# Substitutions in a minibinder against ribosome-binding factor A

The target was ribosome-binding factor A from Acidobacteriota.

Target sequence: MSTHRLNNLAEQVRQVLSYALSFEMRDPGFDGVTITRVRLSPDLQFADVLFTELDDDTNPEVPIESFRRAKGALKRIVAQRVQMRRVPELRFHVDEDVVAERRIGKILETMHQNDDQADATDAASGETQE

Starting binder sequence: QIDFFKYLLSQFKDDPELQKVAEEMLQKLRRYRRRIRRKAGSGADSERRARRVERQIMRQMEDAFNFVLRALAQQ

Predicted complex (target, then binder):
């Protein structure tokens, strides 16, 4: 399968799961969970679903247990809503790159405690800017 | 960023599914901003956390909008 096709499928899976967590799953363990990335194996055996939490202070074992309980339902949702040759097994992981980025950001912010360009349009910067 | 949510609500007022998505995401954004303020107070750390939460909730909203729009187009 081409890289473009695989990336498109992975993004569709991410969007479907993101919607399901926000609006269809009743488990409160998903409340602060953001799916940051989905990586599909080229043979579609596995989907690695990476997530983070909105609140850095929470215990990630809570959403991990919620994902474990919901795995079958989430797999069925993917099967129903994404056109794929094969429905992958879902594997759920904390997005460690985001955790590391947050840790570095805290250190840098502590070091740069003066007036700030943050008053400007910085809220518009970032990946979700539009 | 709250102004952007208000803009979206005005733009999609004729679509109840998109309205529901925007309203839920705005309520989530307000809830988490209050939680951050309560825990961290004010300062650079609190502002950094608030900006991150805003970006992530905006991403969740885009995902939900794209899902709803795709489902409506699949007829």
């Amino acid at each position: 399968m081409s890289t473009h096709r695989l990336n498109n499928l992975a993004e569709q899976v991410r969007q479907v799961l993101s919607y399901a967590l926000s609006f269809e799953m009743r488990d409160p363990g998903f409340d602060g969970v953001t799916i940051t990335r989905v990586r599909l194996s080229p043979d579609l055996q596995f989907a690695d679903v990476l997530f983070t939490e909105l609140d850095d202070d929470t215990n990630p074992e809570v959403p991990i247990e919620s994902f474990r309980r919901a795995k079958g339902a989430l797999k069925r949702i993917v099967a129903q809503r994404v056109q794929m040759r094969r429905v992958p097994e879902l594997r759920f992981h904390v997005d460690e790159d985001v955790v590391a980025e947050r840790r570095i950001g805290k250190i840098l912010e502590t070091m740069h405690q003066n007036d700030d360009q943050a008053d400007a349009t910085d809220a518009a910067s970032g990946e979700t800017q539009e | 960023q709250i102004d952007f949510f208000k803009y979206l609500l005005s733009q999609f007022k004729d679509d109840p599914e998109l309205q529901k998505v925007a309203e839920e995401m705005l309520q989530k954004l307000r809830r988490y901003r209050r939680r951050i303020r309560r825990k961290a107070g004010s300062g650079a750390d609190s502002e950094r956390r608030a900006r991150r939460v805003e970006r992530q909730i905006m991403r969740q909203m885009e995902d939900a909008f794209n899902f709803v729009l795709r489902a409506l187009a699949q007829q």

All structures and binding changes described here were predicted by computation, and none was observed in an experiment.

Trial 1. Next to the running best, here the starting design, the Glu17Tyr variant was predicted to bind the target less well. Glu17, in the binder's second helix, had no lasting contact with the target, and the tyrosine variant could not be placed reliably. The contacts therefore did not explain the loss, and Glu17 stayed.

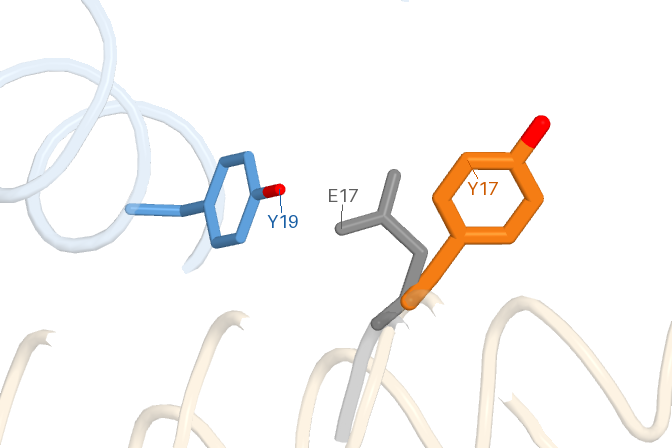
Glu17Tyr is shown with the old side chain in gray, the new one in orange and target Tyr19 in blue. Only one of the repeated predictions is pictured each time, with dashes for its possible hydrogen bonds; the text counts only contacts that most of the models share.

Trial 2. With Val21Phe in place, predicted binding fell sharply. Val21 in the binder's second helix had rested against target Phe23, whereas the variant had no dependable binding arrangement. Although aromatic rings can pack well together, this spot probably had room for a compact valine and too little for a second ring. Val21 was retained.

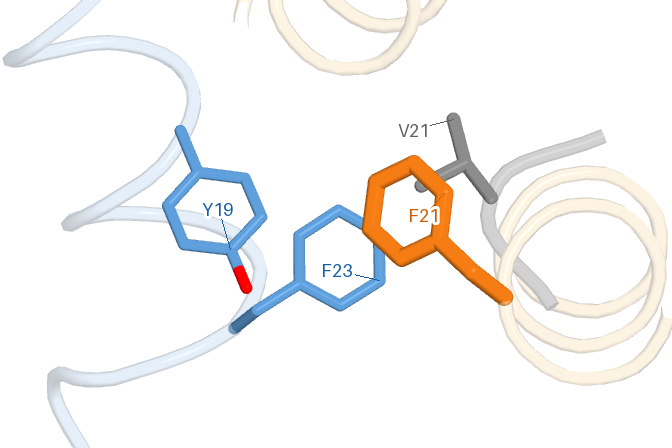
Val21Phe is shown with target Tyr19 and Phe23.

Trial 3. Relative to the running best, Gln56Met was predicted to be detrimental to binding. Gln56 in the binder's third helix had lain against target Leu54, and with methionine the position of the binder became uncertain. Methionine is ordinarily a reasonable partner for leucine, so the old contact did not account for the result in this sequence. The substitution was not adopted.

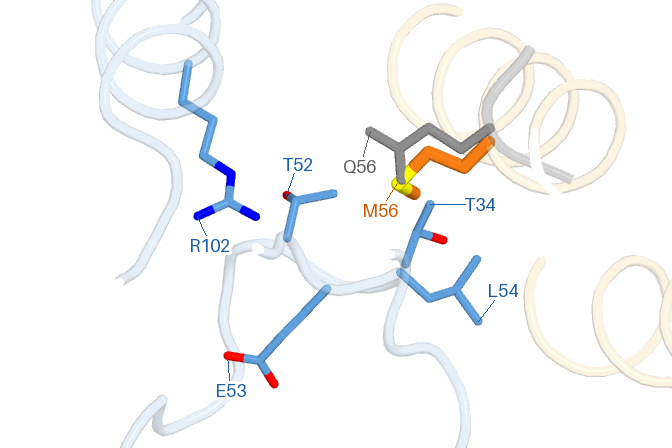
Gln56Met is shown with target Thr34, Thr52, Glu53, Leu54 and Arg102.

Trial 4. Arg35Phe, when placed in the running best, caused a large unfavorable shift in computed binding. Arg35 in the binder's second helix had only grazed target Asp55, and the variant gave no trustworthy complex. A flexible positive side chain may have suited this acidic target loop much better than a hydrophobic ring, even without close contact. Arg35 stayed.

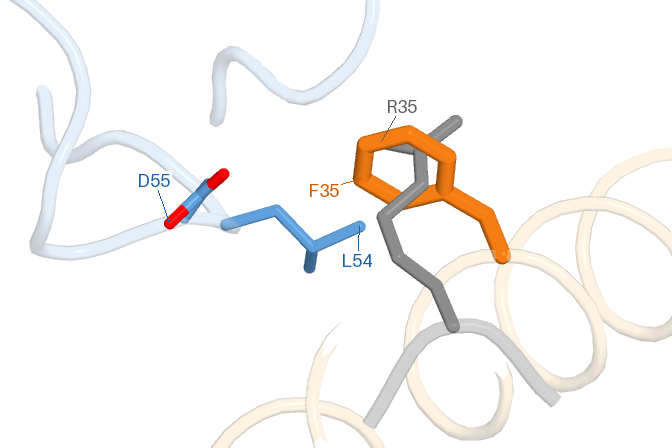
Arg35Phe is shown with target Leu54 and Asp55.

Trial 5. Introducing Ile57His gave much looser predicted binding. Ile57 in the binder's third helix had packed against target Leu54, while the histidine variant found no well-defined placement. A polar, flat ring was probably a poor replacement for a branched hydrocarbon beside that leucine. Ile57 was kept.

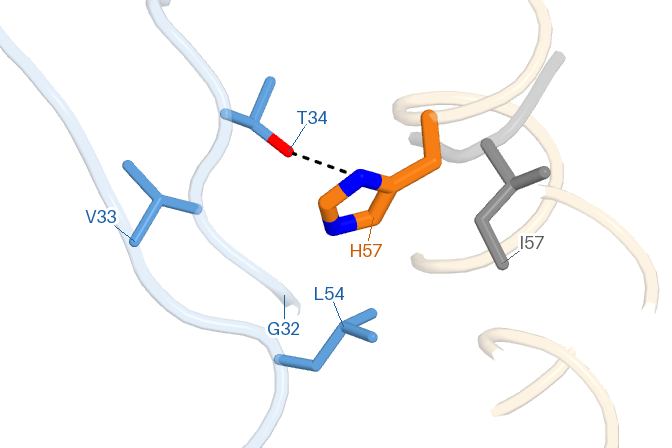
Ile57His is shown with target Gly32, Val33, Thr34 and Leu54.

Trial 6. In terms of predicted binding, Arg70Leu was neither a clear gain nor a clear loss relative to the running best. Arg70 in the binder's third helix had formed a hydrogen bond to target Gln15, and leucine made no persistent contact. Elsewhere, binder Tyr32 gained packing against target Asp31. The hydrogen bond appeared either dispensable or easily offset, and the running best was unchanged.

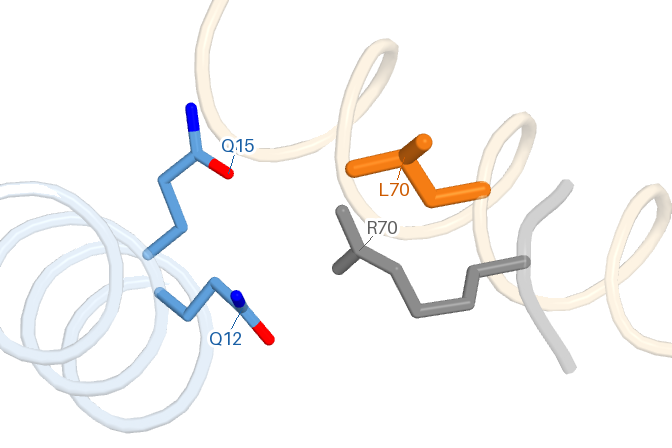
Arg70Leu is shown with target Gln12 and Gln15.

Trial 7. Next to the running best, the Gln1Glu variant was predicted to bind about equally well. Neither residue, in the loop at the binder's amino terminus, held a contact with the target, which probably explained why the added negative charge mattered little. The substitution was not carried forward.

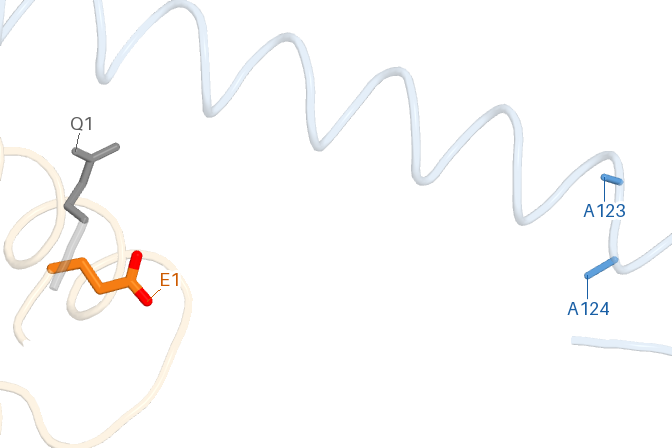
Gln1Glu is shown with target Ala123 and Ala124.

Trial 8. With Arg55Gln in place, modelled binding stayed roughly level. This position in the binder's third helix made no sustained target contact with either side chain, so its positive charge seemed to contribute little in this design. Arg55 remained.

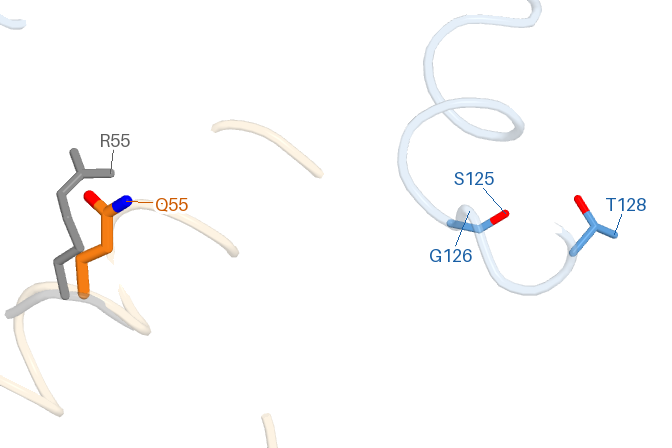
Arg55Gln is shown with target Ser125, Gly126 and Thr128.

Trial 9. Relative to the running best, Arg52Phe was predicted to be highly beneficial for binding. Arg52 in the binder's third helix had formed a salt bridge with target Asp56, but it also pressed against the like-charged target Arg102. Phenylalanine gave up the bridge and packed against target Val98 and Arg102, plausibly replacing repulsion with a nonpolar fit and a favorable pairing of ring and cation. Elsewhere, binder Lys20 met target Phe23, and target Asp55 gained packing from binder Tyr32 and a salt bridge from binder Arg35. Like-charge approaches of binder Arg59 to target Arg14 and binder Asp63 to target Glu11 disappeared, as did the contact of binder Ala64 with target Tyr19. This variant became the running best.

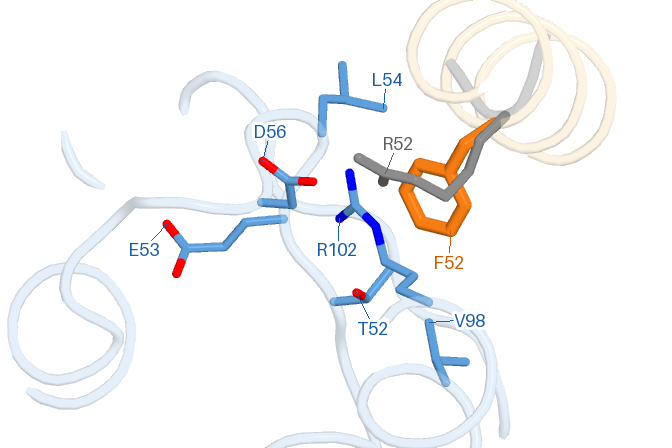
Arg52Phe is shown with target Thr52, Glu53, Leu54, Asp56, Val98 and Arg102.

Trial 10. Asn66Leu, when placed in the running best, shifted predicted binding unfavorably. Asn66 in the binder's third helix had sat against target Gln15, which leucine hardly reached. Among other changes, binder Lys20 and Lys28 left target Phe23 and Leu54, respectively, and binder Gln60 lost its hydrogen bond to the backbone of target Val33. The small amide may have matched its polar neighbor better, and Asn66 stayed.

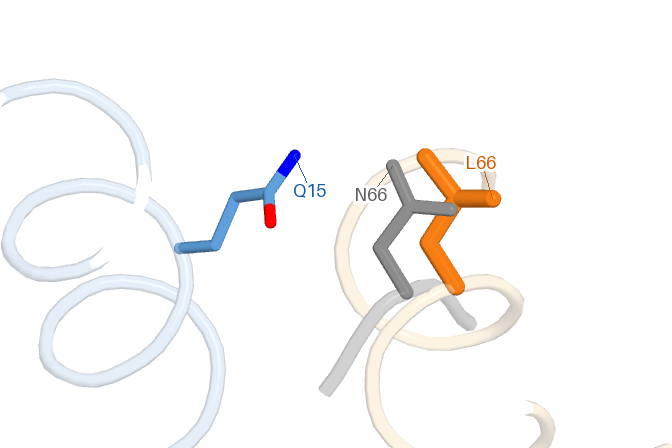
Asn66Leu is shown with target Gln15.

Trial 11. Introducing Phe52Tyr led to much looser computed binding. Tyrosine preserved the packing against target Val98 and Arg102, reached target Leu54, and added hydrogen bonds to target Thr52 and the backbone of target Glu53. Binder Arg48 gained a salt bridge to target Glu109, but binder Tyr32 left target Asp55 and binder Asp63 lost its hydrogen bond to target Ser18. The contacts did not readily explain so large a loss; burying the hydroxyl may have cost more than its hydrogen bonds repaid. Phe52 was retained.

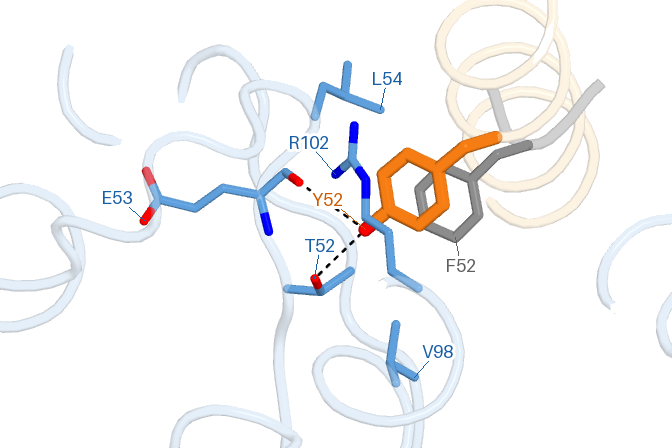
Phe52Tyr is shown with target Thr52, Glu53, Leu54, Val98 and Arg102.

Trial 12. In terms of modelled binding, Ala44Leu was neither an evident gain nor a loss relative to the running best. Both side chains, in the binder's third helix, leaned on target Glu109. Binder Asp45 gained a backbone hydrogen bond to that glutamate but also brought its own negative charge close, and binder Gln60 lost its hydrogen bond to the target Val33 backbone. These effects may have cancelled, and Ala44 stayed.

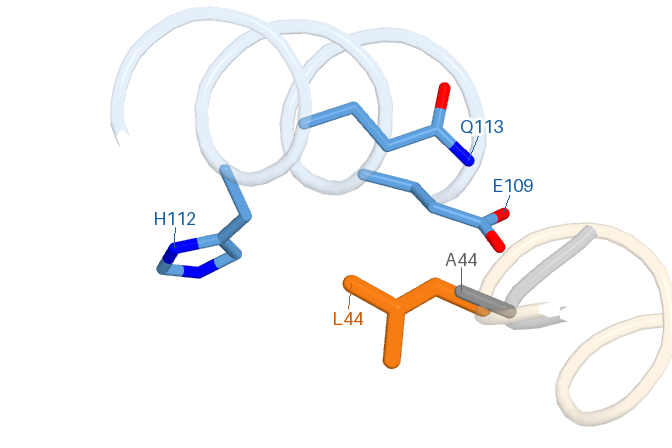
Ala44Leu is shown with target Glu109, His112 and Gln113.

Trial 13. Next to the running best, the Val68Pro variant was predicted to bind worse. Val68 in the binder's third helix had packed against target Tyr19, whereas proline kept no regular target contact. Binder Lys20, Lys28 and Tyr32 also lost packing against target Phe23, Leu54 and Asp55, respectively. Proline lacks the backbone hydrogen bond donor that a helix uses, so a local distortion may have spread across the interface. Val68 was kept.

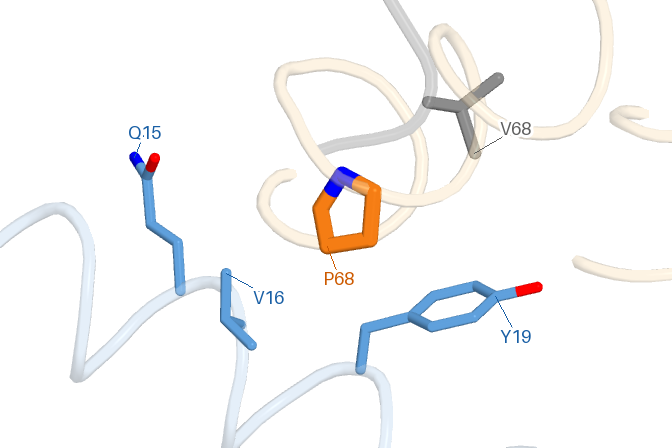
Val68Pro is shown with target Gln15, Val16 and Tyr19.

Trial 14. With Lys39Pro in place, expected binding dropped steeply. Lys39 in the binder's second helix had formed a salt bridge with target Asp57, and the variant could not be positioned with confidence. Proline removed the charge and probably disturbed the helix, and this trial could not separate those effects. Lys39 remained.

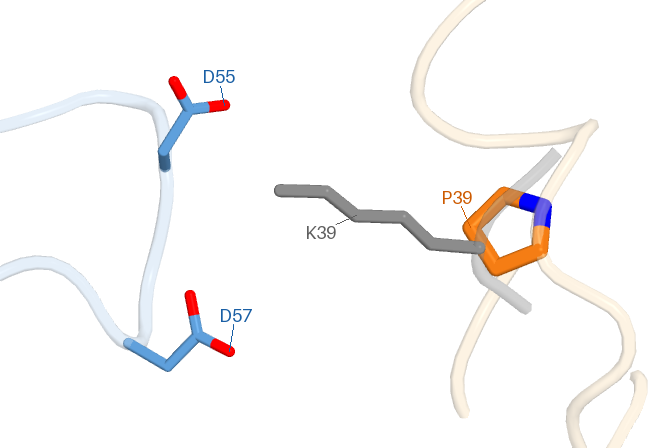
Lys39Pro is shown with target Asp55 and Asp57.

Trial 15. Relative to the running best, Gln56Met was predicted to be beneficial for binding. Binder Gln56 had by now packed against target Thr34 and Leu54, and methionine extended this to target Thr52. Binder Lys28 and Arg59 gained hydrogen bonds to the backbones of target Asp31 and Thr36, respectively, and binder Arg55 formed a salt bridge with target Glu101. Target Asp55 lost its packing with binder Tyr32 and its bridge to binder Arg35. The same substitution had been unfavorable in trial 3, and the backgrounds differed only by Arg52Phe. That ring, one helical turn away, may have created a nonpolar setting in which methionine could fit. The design carrying Arg52Phe/Gln56Met became the running best.

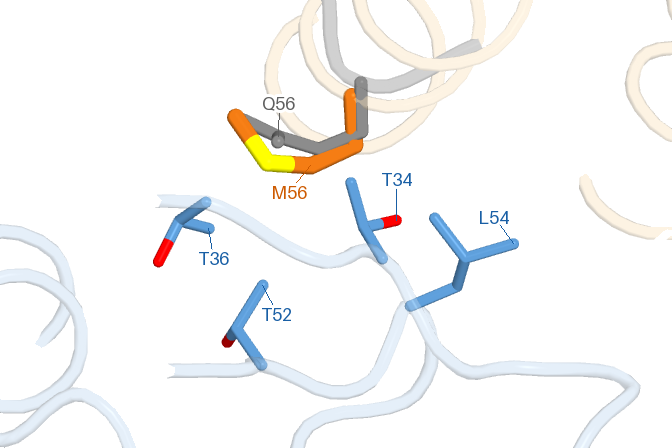
Gln56Met is shown with target Thr34, Thr36, Thr52 and Leu54.

Trial 16. Glu47Asp, when placed in the running best, left predicted binding about where it was. Neither acid, in the binder's third helix, engaged the target consistently. A like-charge approach between binder Arg48 and target Lys106 disappeared without evident benefit, and Glu47 stayed.

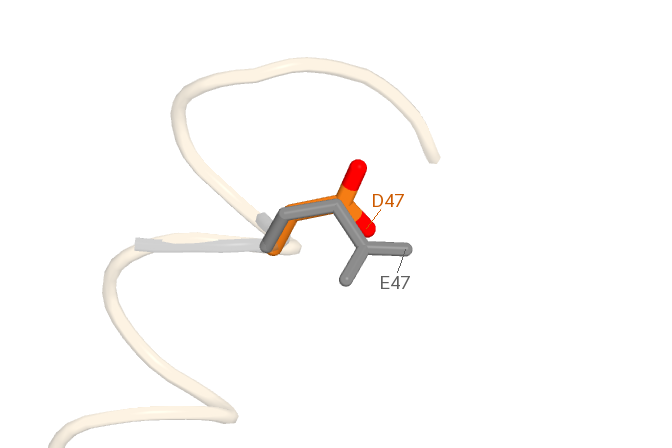
Glu47Asp is shown with no target residue near enough to be drawn.

Trial 17. Introducing Met56Phe produced far looser modelled binding. The ring kept methionine's contact with target Thr34 and reached target Thr36, but gave up target Thr52 and Leu54. Although contacts appeared elsewhere, including a salt bridge from binder Arg35 to target Asp31, binder Lys20 left target Phe23 and binder Lys28 lost its hydrogen bond to the target Asp31 backbone. A rigid ring probably could not follow the surface that flexible methionine had filled. Met56 was retained.

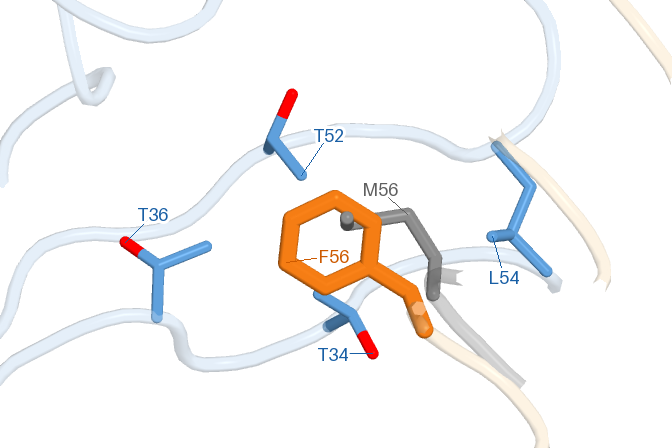
Met56Phe is shown with target Thr34, Thr36, Thr52 and Leu54.

Trial 18. In terms of predicted binding, Ala44Leu was no real step forward or backward from the running best. Alanine had touched target Glu109, and leucine reached target Gln113 as well. As in trial 12, extra hydrocarbon seemed to offer little against this polar stretch of target helix, and the substitution was not kept.

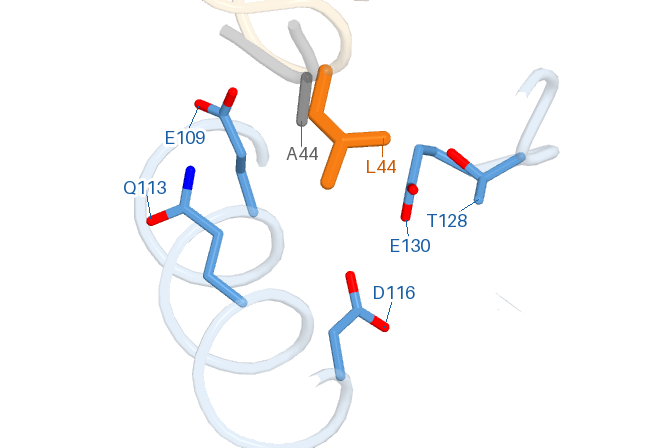
Ala44Leu is shown with target Glu109, Gln113, Asp116, Thr128 and Glu130.

The best design overall carried Arg52Phe/Gln56Met and was predicted to bind far better than the starting design.

Final binder sequence: QIDFFKYLLSQFKDDPELQKVAEEMLQKLRRYRRRIRRKAGSGADSERRARFVERMIMRQMEDAFNFVLRALAQQ

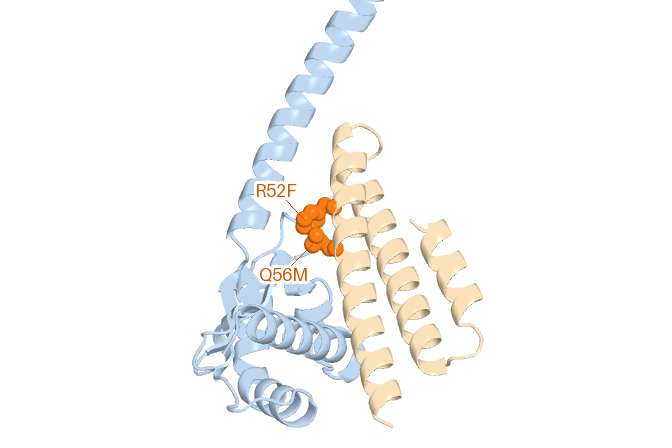
The whole final complex is shown with the target in pale blue, the binder in pale orange and the side chains changed by Arg52Phe/Gln56Met as orange spheres.

The predictions favored closely fitted nonpolar side chains in the binder's third helix. Binder position 52 did best with phenylalanine against target Val98 and Arg102, where both arginine and tyrosine fared far worse. Position 56 did best with flexible methionine across target Thr34, Thr52 and Leu54, but only once Phe52 was present, so the pair was best treated as a unit. Binder Ile57 on target Leu54, binder Val21 on target Phe23 and binder Val68 on target Tyr19 supplied further aliphatic packing, and each outperformed the one replacement tried.

Around that packing, the predictions favored keeping positive binder residues, Arg35 and Lys39, near the target's acidic loop from Asp55 to Asp57, and the small polar binder Asn66 beside target Gln15. Binder Glu17 was also preferred to tyrosine, for no reason apparent in the contacts. The substitutions tried at binder positions 1, 44, 47, 55 and 70 made little difference. The changes to avoid, by these predictions, were phenylalanine at binder positions 21, 35 or 56, histidine at 57, leucine at 66, a hydroxyl on the ring at 52, and proline in the helices at 39 or 68.